Improving an antibody Fv against a MarR family regulator, one design at a time

The target is a MarR family transcriptional regulator from Actinomycetes, possibly one domain of the full protein. MarR family proteins are bacterial regulators that bind DNA.

Target: MADHGWTQTSTLTKLQQLIDLSAAAPAAVARREGLSTSELHALRHLAVGPVGPVELARRLGVTTAASSGVVDRLVSHGHVVRRPHAADGRRTEVVLTESGRTEMLRMLAPMFAGLAAMDSALSPADRAVVDRYLDGALAAVRAIT

The binder is an antibody Fv, a heavy chain variable domain (H:) paired with a light chain variable domain (L:).

Starting design: VH: QVQLVQSGAEVKKPGESVKVSCKASGYDFTEYEMHWVRQAPGQGLEWMGWINPSSGRTQYNEKFKGRVTITADKSTSTAYMELSSLRSEDTAVYYCARWSLSSDYWGQGTTVTVSS VL: DIQMTQSPSSLSASVGDRVTITCKASQNVYGLLAWYQQKPGKAPKLLISSFGKLQSGVPSRFSGSGSGTDFTLTISSLQPEDFATYFCQQNYDYPTTFGQGTKVEIK

Predicted structure:
């Protein structure tokens, strides 16, 4: 940043701090809860819906053998189960249990409660300004993804 | 439809043990924790612990740790709660319950009476 | 352990009355608080789950509000079937704990 010659405003500084903190948060939560970073990322993907083992490995950016190890550990915690695919019983899918959903909520509830309280304090006018700023930030990040 | 059916009432003496069963039907037994809660006459509810049937993991209220054992049999979709070294204070209705973020189902309750 | 203190312990009310029951947690439970109704000889029934979510099949006269440590169950217009005991429960930390209960009686 210092070598780039651009003006650093308070909003840009806080945006960078949020990005850095968000990148670090999964590891901190995983360490506190006794999960690996890969296990936490797998739980996040499974919260959307059931996922086949090959597709899960692709989303995690690992081999199918490594993904299977992650799933085995999550099964041992009771957070996921493997079950036959609804359309083809020879295939399997990985499914988040209600225990897994509940534990994810407990891990994240303080953050969600804090964000909700902060967001509820915004006036409609301030919300419009924040929305525009965040849209711009999202577009900037997407340009390199 | 989800059903939780518990074993019948028990009369016990102090120092004995009791084992209450809870047979689940109408859902995938392995996808939900099974909780145990008791209620002494005229009193509030007291959580005893839970089991995750898929992993066999349990968690107990420290008040009961050492006296309570919660188990599950996946092949029969049945959870069990065993309370040992019974005291008169353990006289209560014992419930199994399946809780989720959006729903609850309870067994009908099992009355355990401990009398000297 | 997180202690849950309900008030009042009992109240008398008439059909049509607005009833409020409060529940105070000994520490922040981050919205992970539920409300149950229990009639004599029956298991509890969930009315309001975490974050004030009304359960399917529960009449809209029931509502839950609050945050942090202070929560309220409101019955906007009491009906004959609402005479029961009500409990709050926190689900943030183990052991999950219940309030002592509030008995709502017919006047």
């Amino acid at each position: 940043m210092a070598d780039h010659g651009w003006t650093q405003t308070s909003t840009l500084t806080k945006l960078q701090q949020l990005i850095d903190l968000s990148a670090a948060a999964p590891a901190a939560v995983a360490r506190r809860e006794g999960l690996s970073t890969s296990e936490l990322h797998a739980l996040r993907h499974l919260a959307v819906g059931p996922v086949g083992p090959v597709e899960l490995a692709r989303r995690l950016g690992v081999t199918t053998a490594a993904s299977s190890g992650v799933v085995d550990r999550l099964v041992s915690h009771g957070h996921v189960v493997r079950r036959p695919h609804a359309a083809d019983g020879r295939r399997t899918e990985v499914v988040l249990t209600e225990s897994g959903r509940t534990e994810m909520l407990r891990m994240l509830a303080p953050m969600f409660a804090g964000l909700a309280a902060m967001d509820s304090a915004l006036s409609p006018a301030d919300r419009a300004v924040v929305d525009r700023y965040l849209d711009g930030a999202l577009a900037a990040v997407r340009a390199i993804t | 439809q989800v059903q939780l059916v518990q074993s019948g009432a028990e009369v016990k003496k102090p120092g004995e043990s009791v084992k209450v069963s809870c047979k689940a039907s109408g859902y995938d037994f392995t996808e939900y924790e099974m909780h145990w809660v008791r209620q002494a006459p005229g009193q509030g509810l007291e959580w005893m612990g839970w089991i995750n049937p898929s992993s066999g993991r349990t968690q107990y209220n420290e008040k009961f740790k050492g006296r309570v054992t919660i188990t599950a049999d996946k092949s029969t979709s049945t959870a069990y709660m065993e309370l040992s070294s019974l005291r008169s204070e353990d006289t209560a209705v014992y419930y199994c319950a399946r809780w989720s973020l959006s729903s609850d189902y309870w067994g009908q309750g099992t009355t355990v009476t401990v009398s000297s | 352990d997180i202690q849950m203190t309900q008030s009042p312990s009992s109240l008398s009310a008439s059909v049509g009355d607005r009833v409020t029951i409060t529940c105070k947690a000994s520490q922040n439970v981050y919205g992970l608080l539920a409300w149950y109704q229990q009639k004599p000889g029956k298991a509890p029934k969930l009315l309001i789950s975490s974050f004030g979510k009304l359960q399917s099949g529960v009449p809209s006269r029931f509502s839950g509000s609050g945050s942090g440590t202070d929560f309220t169950l409101t019955i906007s217009s009491l009906q004959p079937e609402d005479f029961a005991t009500y409990f709050c429960q926190q689900n943030y930390d183990y052991p999950t704990t219940f309030g002592q209960g509030t008995k709502v009686e017919i006047k």

Residues are numbered sequentially along each chain as shown, not by an antibody numbering scheme. No laboratory measurement supports what follows: the structures are computed, and each effect is called from how a structure prediction model rates the interface.

In the starting design, the heavy chain covers target residues 75 to 83 and 95 to 99, while both chains reach the helix from target Arg101 to Ala113. H:Glu31 forms a salt bridge with target Arg83, and H:Glu33 hydrogen-bonds to target Ser99 but sits close to target Glu103, a like charge. H:Asn52 and H:Arg57 hydrogen-bond to the backbone of target Gly78 and His77. H:Leu101 rests against target Leu105, as do L:Leu32 and L:Phe51. L:Tyr30 covers target Ala109, Pro110 and Ala113, and L:Tyr94 hydrogen-bonds to target Arg106. This is the first current lead.

The first design combines three heavy chain substitutions, H:N52Y, H:S54R and H:L101Y. H:Asn52 holds the backbone of target Gly78, H:Ser54 only grazes target Gly78 and Val81, and H:Leu101 contacts target Leu105 while its backbone hydrogen-bonds to target Glu98. The triple variant is a much poorer predicted binder, and the starting design remains the lead. The new side chains have no reliably modelled position, so the contacts cannot say which substitution does the harm.

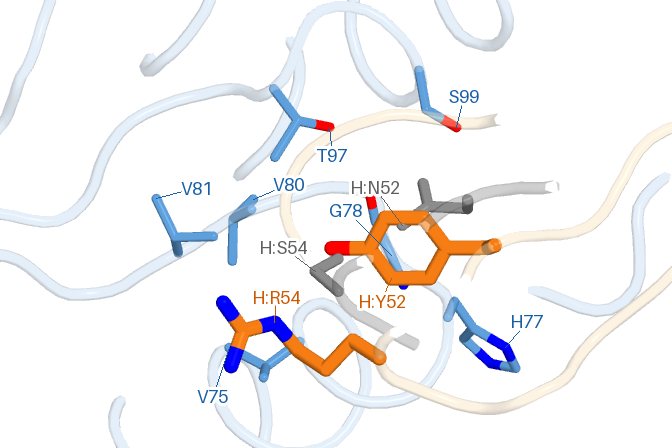
H:N52Y and H:S54R near target Val75, His77, Gly78, Val80, Val81, Thr97 and Ser99, with old side chains gray, new ones orange and target residues blue. In every panel, a dashed line is a polar contact in that particular model; the text goes by what most predictions agree on, which may be fewer bonds.

The next design carries L:Y30D alone. L:Tyr30 lies over target Ala109, Pro110 and Ala113, a largely nonpolar patch. The substitution brings a large predicted loss, and the lead is unchanged. The placement of L:Asp30 is uncertain, but a likely reason is that a small, negatively charged side chain suits this patch poorly.

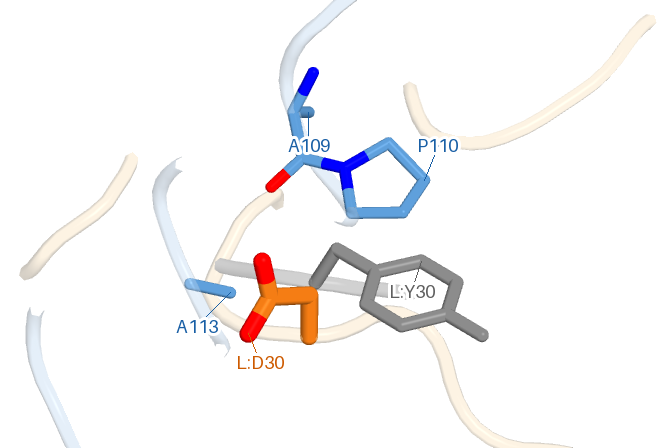
L:Y30D, laid onto the earlier design's pose, beside target Ala109, Pro110 and Ala113.

H:S100N comes next, at a heavy chain position where serine touches target Glu98. It underperforms the current lead in silico and is not carried forward. The model does not place H:Asn100 with confidence, and the contacts offer no clear explanation.

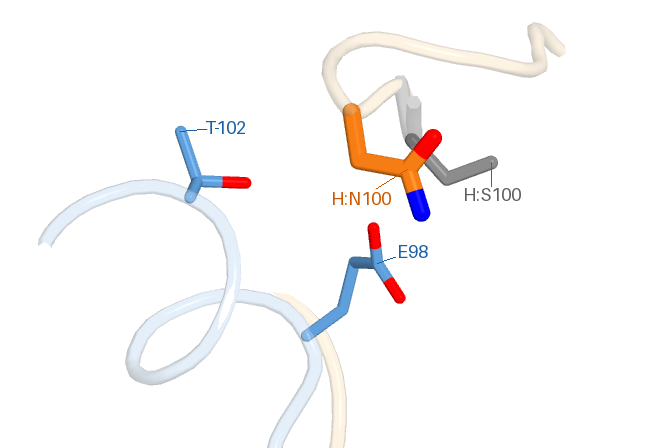
H:S100N, laid onto the earlier design's pose, beside target Glu98 and Thr102.

H:S55E changes a small serine that lies lightly against target Val75, Ser76, His77 and Gly78. This design is predicted to impair binding, so the starting design stays in the lead. The glutamate has no dependable modelled position; its greater size and its charge may both be unwelcome where serine fits, though the model does not settle this.

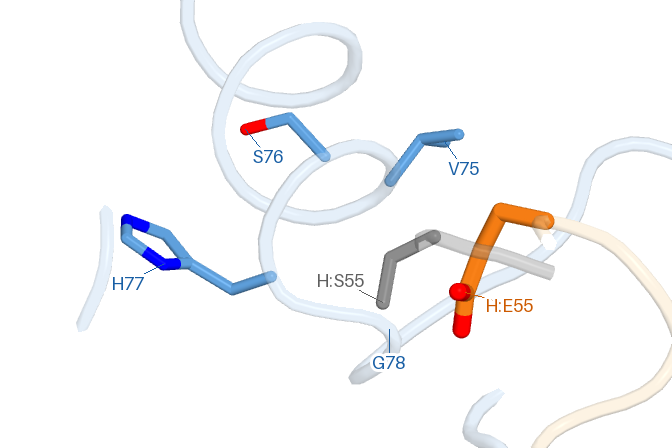
H:S55E beside target Val75, Ser76, His77 and Gly78.

Another design joins H:E31M, H:E33Q and L:Y30W. H:Glu31 bridges to target Arg83, H:Glu33 bonds to target Ser99 while facing the like charge of target Glu103, and L:Tyr30 covers the Ala109, Pro110 and Ala113 patch. Together they make a better predicted binder, which becomes the current lead. H:Met31 gives up the salt bridge but touches target Thr97, with backbone hydrogen bonds to target Glu98 and Ser99. H:Gln33 still contacts target Ser99, L:Trp30 covers the same three residues as tyrosine did, and H:Leu101 also reaches target Arg101. Removing the negative charge near target Glu103 probably helps, but this design cannot divide the credit among its three substitutions.

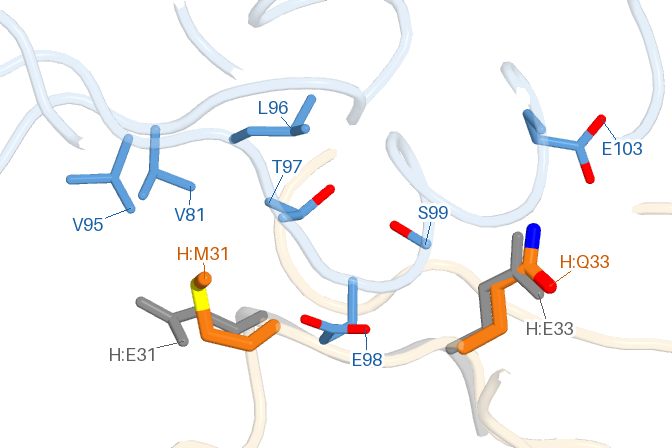
H:E31M and H:E33Q near target Val81, Val95, Leu96, Thr97, Glu98, Ser99 and Glu103.

On this lead, H:T30I replaces a threonine that only brushes target Thr97. The change outperforms the lead in silico and is carried forward. H:Ile30 makes slight contact with target Val81 as well as Thr97, and L:Tyr92 now touches target Ala109. The nonpolar isoleucine may suit target Val81 better than threonine, although such light contact explains only part of the result at most.

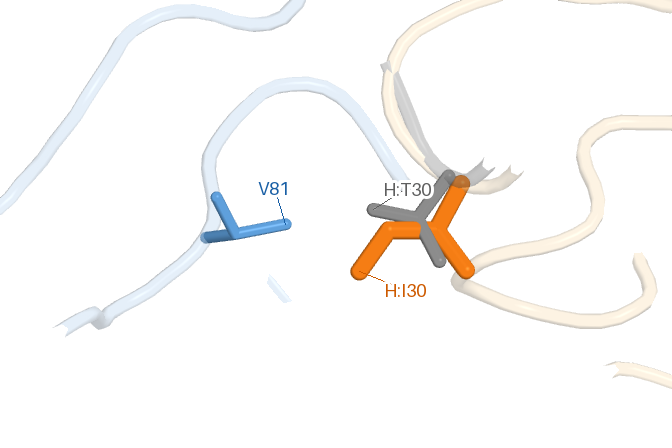
H:T30I beside target Val81.

H:S100F returns to the serine that touches target Glu98, now in the improved lead. It brings no clear predicted change, and the lead stands. H:Phe100 reaches target Thr102 as well as Glu98, H:Asp28 gains a salt bridge with target Arg83, and H:Gln33 a hydrogen bond to target Glu103. Against that, H:Leu101 leaves target Arg101, L:Leu32 leaves target Leu105 and L:Tyr92 leaves target Ala109. Gains and losses plausibly offset each other.

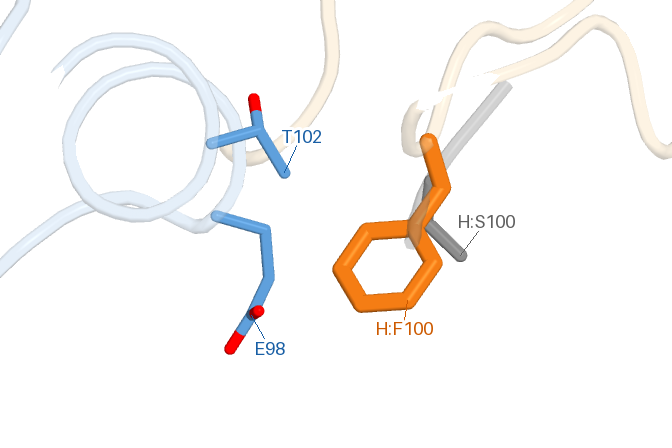
H:S100F beside target Glu98 and Thr102.

L:W30Y puts tyrosine back where tryptophan covers target Ala109, Pro110 and Ala113. The two designs are predicted to bind about equally well, so tryptophan stays in the lead. L:Tyr30 touches the same three residues, and H:Gln33 gains a hydrogen bond to target Glu103. Either large aromatic ring seems able to cover the patch.

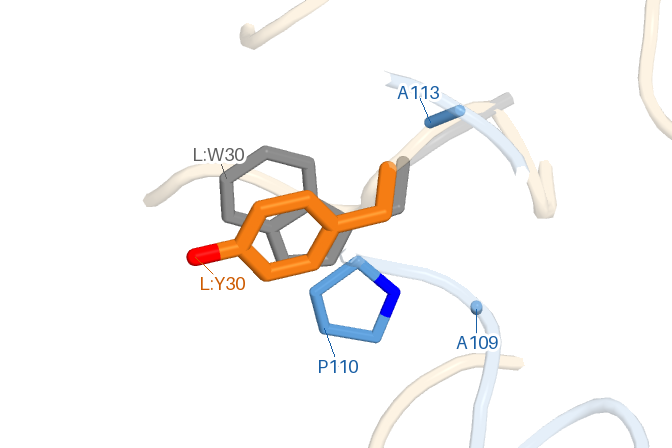
L:W30Y beside target Ala109, Pro110 and Ala113.

Three substitutions arrive together in the next design: H:Y32G, H:S100I and L:Y92M. H:Tyr32 and H:Ser100 both contact target Glu98, and L:Tyr92 contacts target Ala109. The combination is a much poorer predicted binder and is set aside. H:Gly32 keeps only a trace of contact with target Glu98, H:Ile100 still touches it, and L:Met92 leaves target Ala109 for a faint touch on target Arg106. Losing two aromatic side chains may account for much of the drop, but no single change can be blamed.

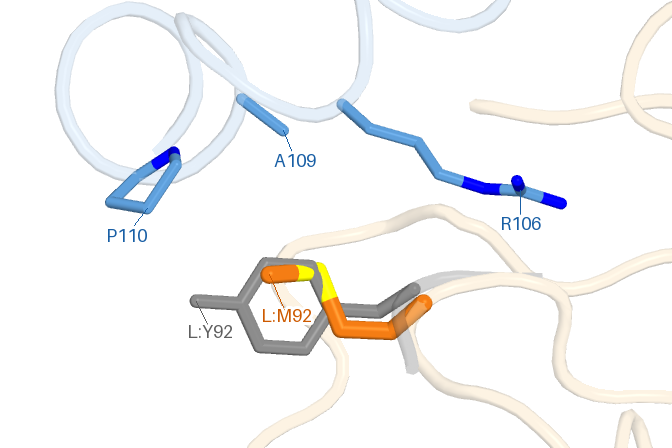
L:Y92M beside target Arg106, Ala109 and Pro110.

L:W30H tries a smaller, more polar ring against target Ala109, Pro110 and Ala113. Predicted binding is essentially unchanged, and the lead keeps its tryptophan. L:His30 still touches target Ala109 and Pro110 but not Ala113, while H:Leu101 loses target Leu105 and L:Tyr92 loses target Ala109. An aromatic ring may be enough here even when some contact is given up.

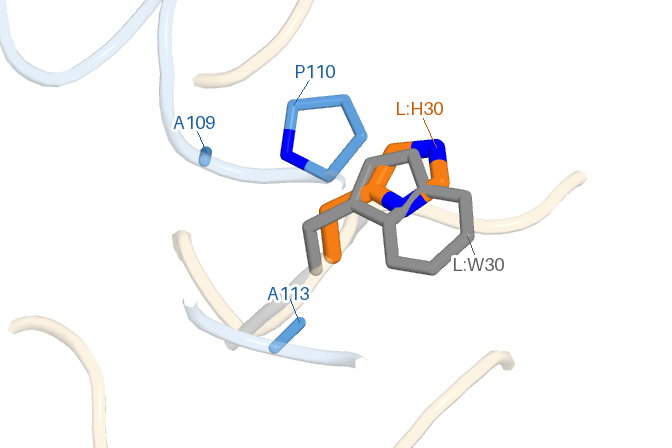
L:W30H beside target Ala109, Pro110 and Ala113.

H:N52I replaces an asparagine that, in this lead, hydrogen-bonds to the backbone of target Gly78 and to target Ser99. It is a better predicted binder and becomes the current lead. H:Ile52 trades those bonds for nonpolar contact with the same two residues. Nearby, H:Asp28 forms a salt bridge with target Arg83, H:Met31 touches that arginine too, and H:Gln33 hydrogen-bonds to target Ser99. A compact nonpolar side chain probably suits this spot, and the new neighboring contacts may contribute.

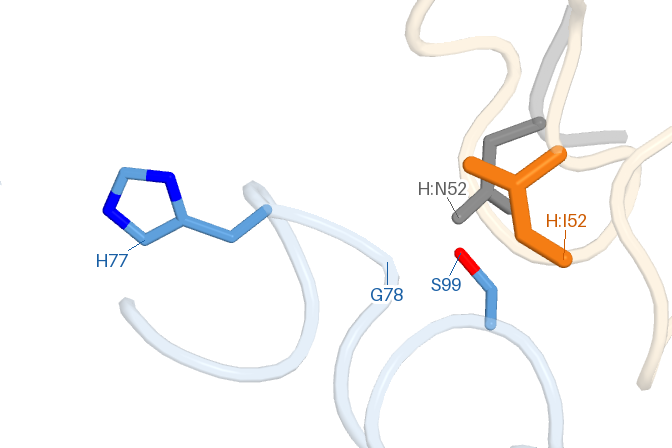
H:N52I beside target His77, Gly78 and Ser99.

L:Y92K alters a tyrosine that lies against target Ala109 and Pro110 while its backbone hydrogen-bonds to target Arg106. The substitution is a predicted loss, and the lead is kept. L:Lys92 retains the backbone bond but loses both nonpolar contacts, and H:Asp28 and H:Met31 lose theirs with target Arg83. A positive charge beside target Arg106 is a poor stand-in for an aromatic ring, which likely explains at least part of the effect.

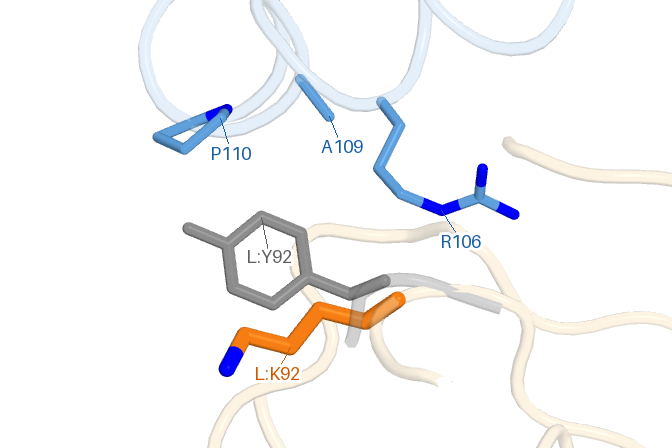
L:Y92K beside target Arg106, Ala109 and Pro110.

L:N91A trims a side chain next door, where the asparagine's backbone hydrogen-bonds to target Arg106. In silico it neither gains nor loses appreciably, so the lead does not change. L:Ala91 no longer makes that bond and only skims target Arg106. The prediction seems to depend little on this contact, perhaps because neighboring residues also hold target Arg106.

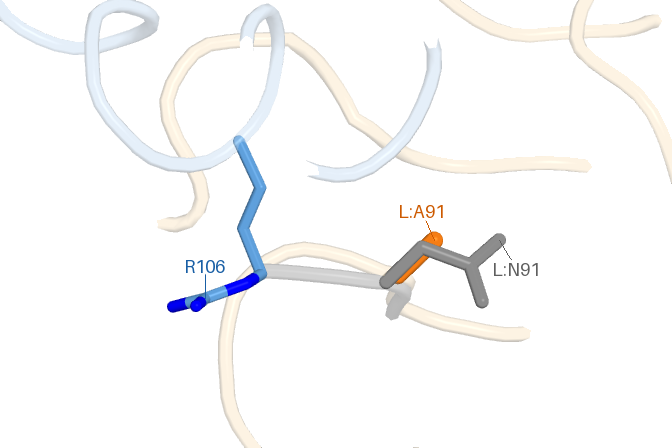
L:N91A beside target Arg106.

H:S103Y changes a serine with no steady contact to the target. The outcome is again level with the lead, which stands. H:Tyr103 finds no steady target contact either. Elsewhere H:Trp99 gains a hydrogen bond to target Thr102 and H:Ser100 one to target Glu98, while H:Met31 loses target Val81, H:Ile52 loses target Ser99 and H:Leu101 loses target Arg101. A position facing away from the target would be expected to matter little.

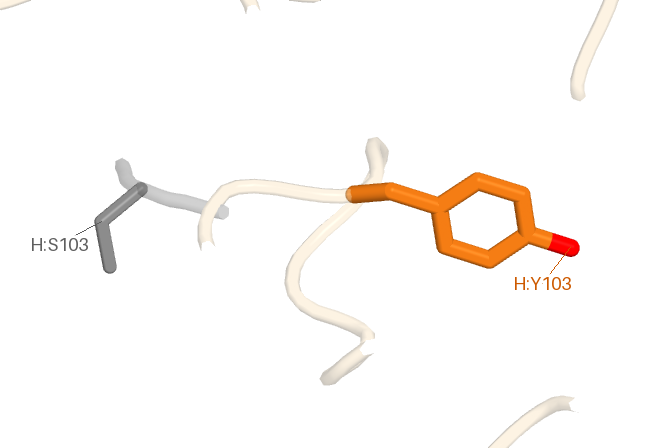
H:S103Y, with the old binder laid onto the new pose and no target residue close enough to be drawn.

L:Y94W replaces a tyrosine that contacts, and hydrogen-bonds to, target Glu103 and Arg106. This design is a poorer predicted binder, and tyrosine stays. L:Trp94 has no steady target contact, and H:Gln33 loses its hydrogen bonds to target Ser99 and Glu103, though H:Leu101 gains a backbone bond to target Glu98. Tryptophan is aromatic but lacks tyrosine's hydroxyl, which probably matters beside these two charged residues.

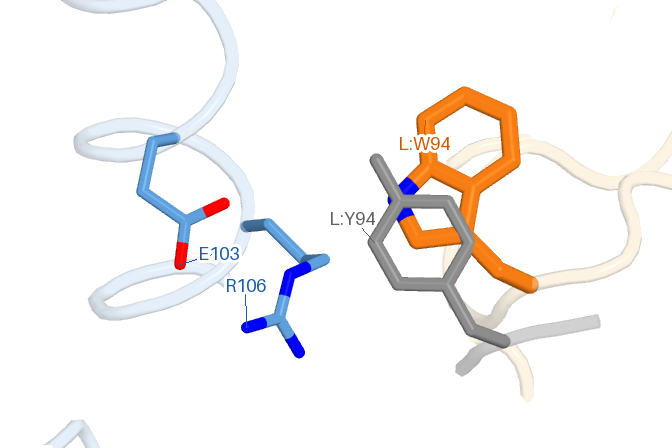
L:Y94W beside target Glu103 and Arg106.

One more design combines H:S54G, L:F51I and L:Y92L. H:Ser54 skims target Gly78, Val81 and Thr97, L:Phe51 rests on target Leu105, and L:Tyr92 covers target Ala109 and Pro110 with a backbone bond to target Arg106. The trio is predicted to impair binding and is not adopted. H:Gly54 and L:Ile51 make no steady target contact, and L:Leu92 keeps only its backbone bond. Loss of aromatic contact on the light chain is a reasonable suspect, but the three effects cannot be separated.

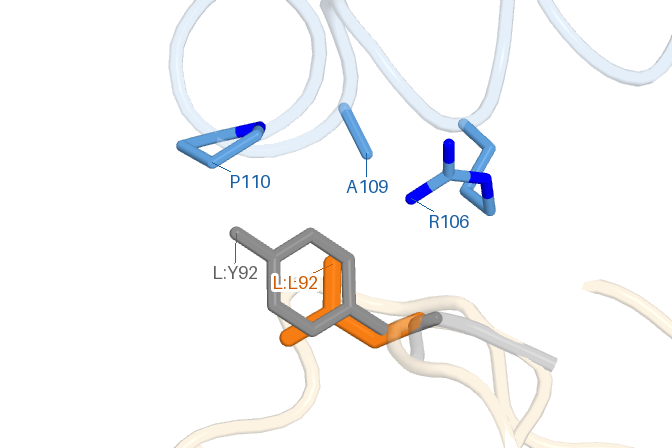
L:Y92L beside target Arg106, Ala109 and Pro110.

The overall best is therefore the design with H:T30I, H:E31M, H:E33Q, H:N52I and L:Y30W. It shows a large predicted gain over the starting design, with moderate confidence in its modelled interface.

Final design: VH: QVQLVQSGAEVKKPGESVKVSCKASGYDFIMYQMHWVRQAPGQGLEWMGWIIPSSGRTQYNEKFKGRVTITADKSTSTAYMELSSLRSEDTAVYYCARWSLSSDYWGQGTTVTVSS VL: DIQMTQSPSSLSASVGDRVTITCKASQNVWGLLAWYQQKPGKAPKLLISSFGKLQSGVPSRFSGSGSGTDFTLTISSLQPEDFATYFCQQNYDYPTTFGQGTKVEIK

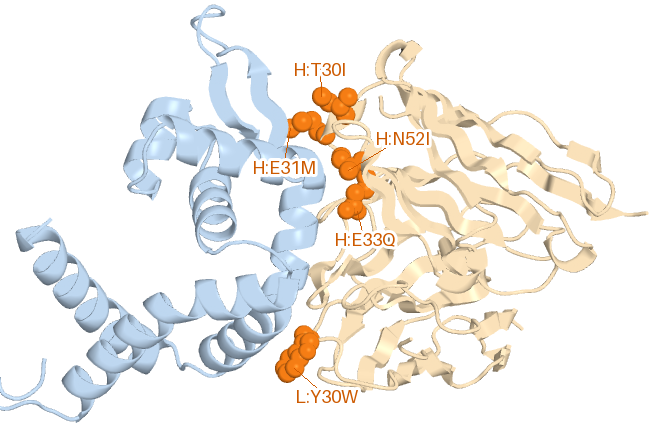
The whole final complex, target pale blue and binder pale orange, with the side chains that differ from the start as orange spheres.

What does this target want from a binder? On the light chain, the predictions favor aromatic side chains over the helix. Position L:30 accepts tryptophan, tyrosine or histidine against target Ala109, Pro110 and Ala113, but aspartate is best avoided. L:92 is best left as tyrosine: lysine does worse alone, while methionine and leucine appear only in weaker combinations. L:94 favors tyrosine, whose hydroxyl seems to suit target Glu103 and Arg106 better than tryptophan does. L:91 is less demanding, since alanine costs nothing noticeable.

On the heavy chain, isoleucine is favored at H:52 against target Gly78 and Ser99, and at H:30 near target Val81. Tyrosine at H:52 was tried only in company, so its own effect is unknown. Methionine at H:31 and uncharged glutamine at H:33 are favored as a pair; they arrived with L:Y30W, but tyrosine later did as well as tryptophan at L:30, which points toward the heavy chain pair without proving it. Serine is favored over glutamate at H:55. H:100 tolerates phenylalanine, while asparagine did worse in the starting design. H:Leu101, L:Leu32 and L:Phe51 offer nonpolar contact to target Leu105 and look worth keeping, though none was tested alone. Above all, the predictions favor nonpolar or aromatic contact where the target is nonpolar, and caution about placing charge without a suitable partner.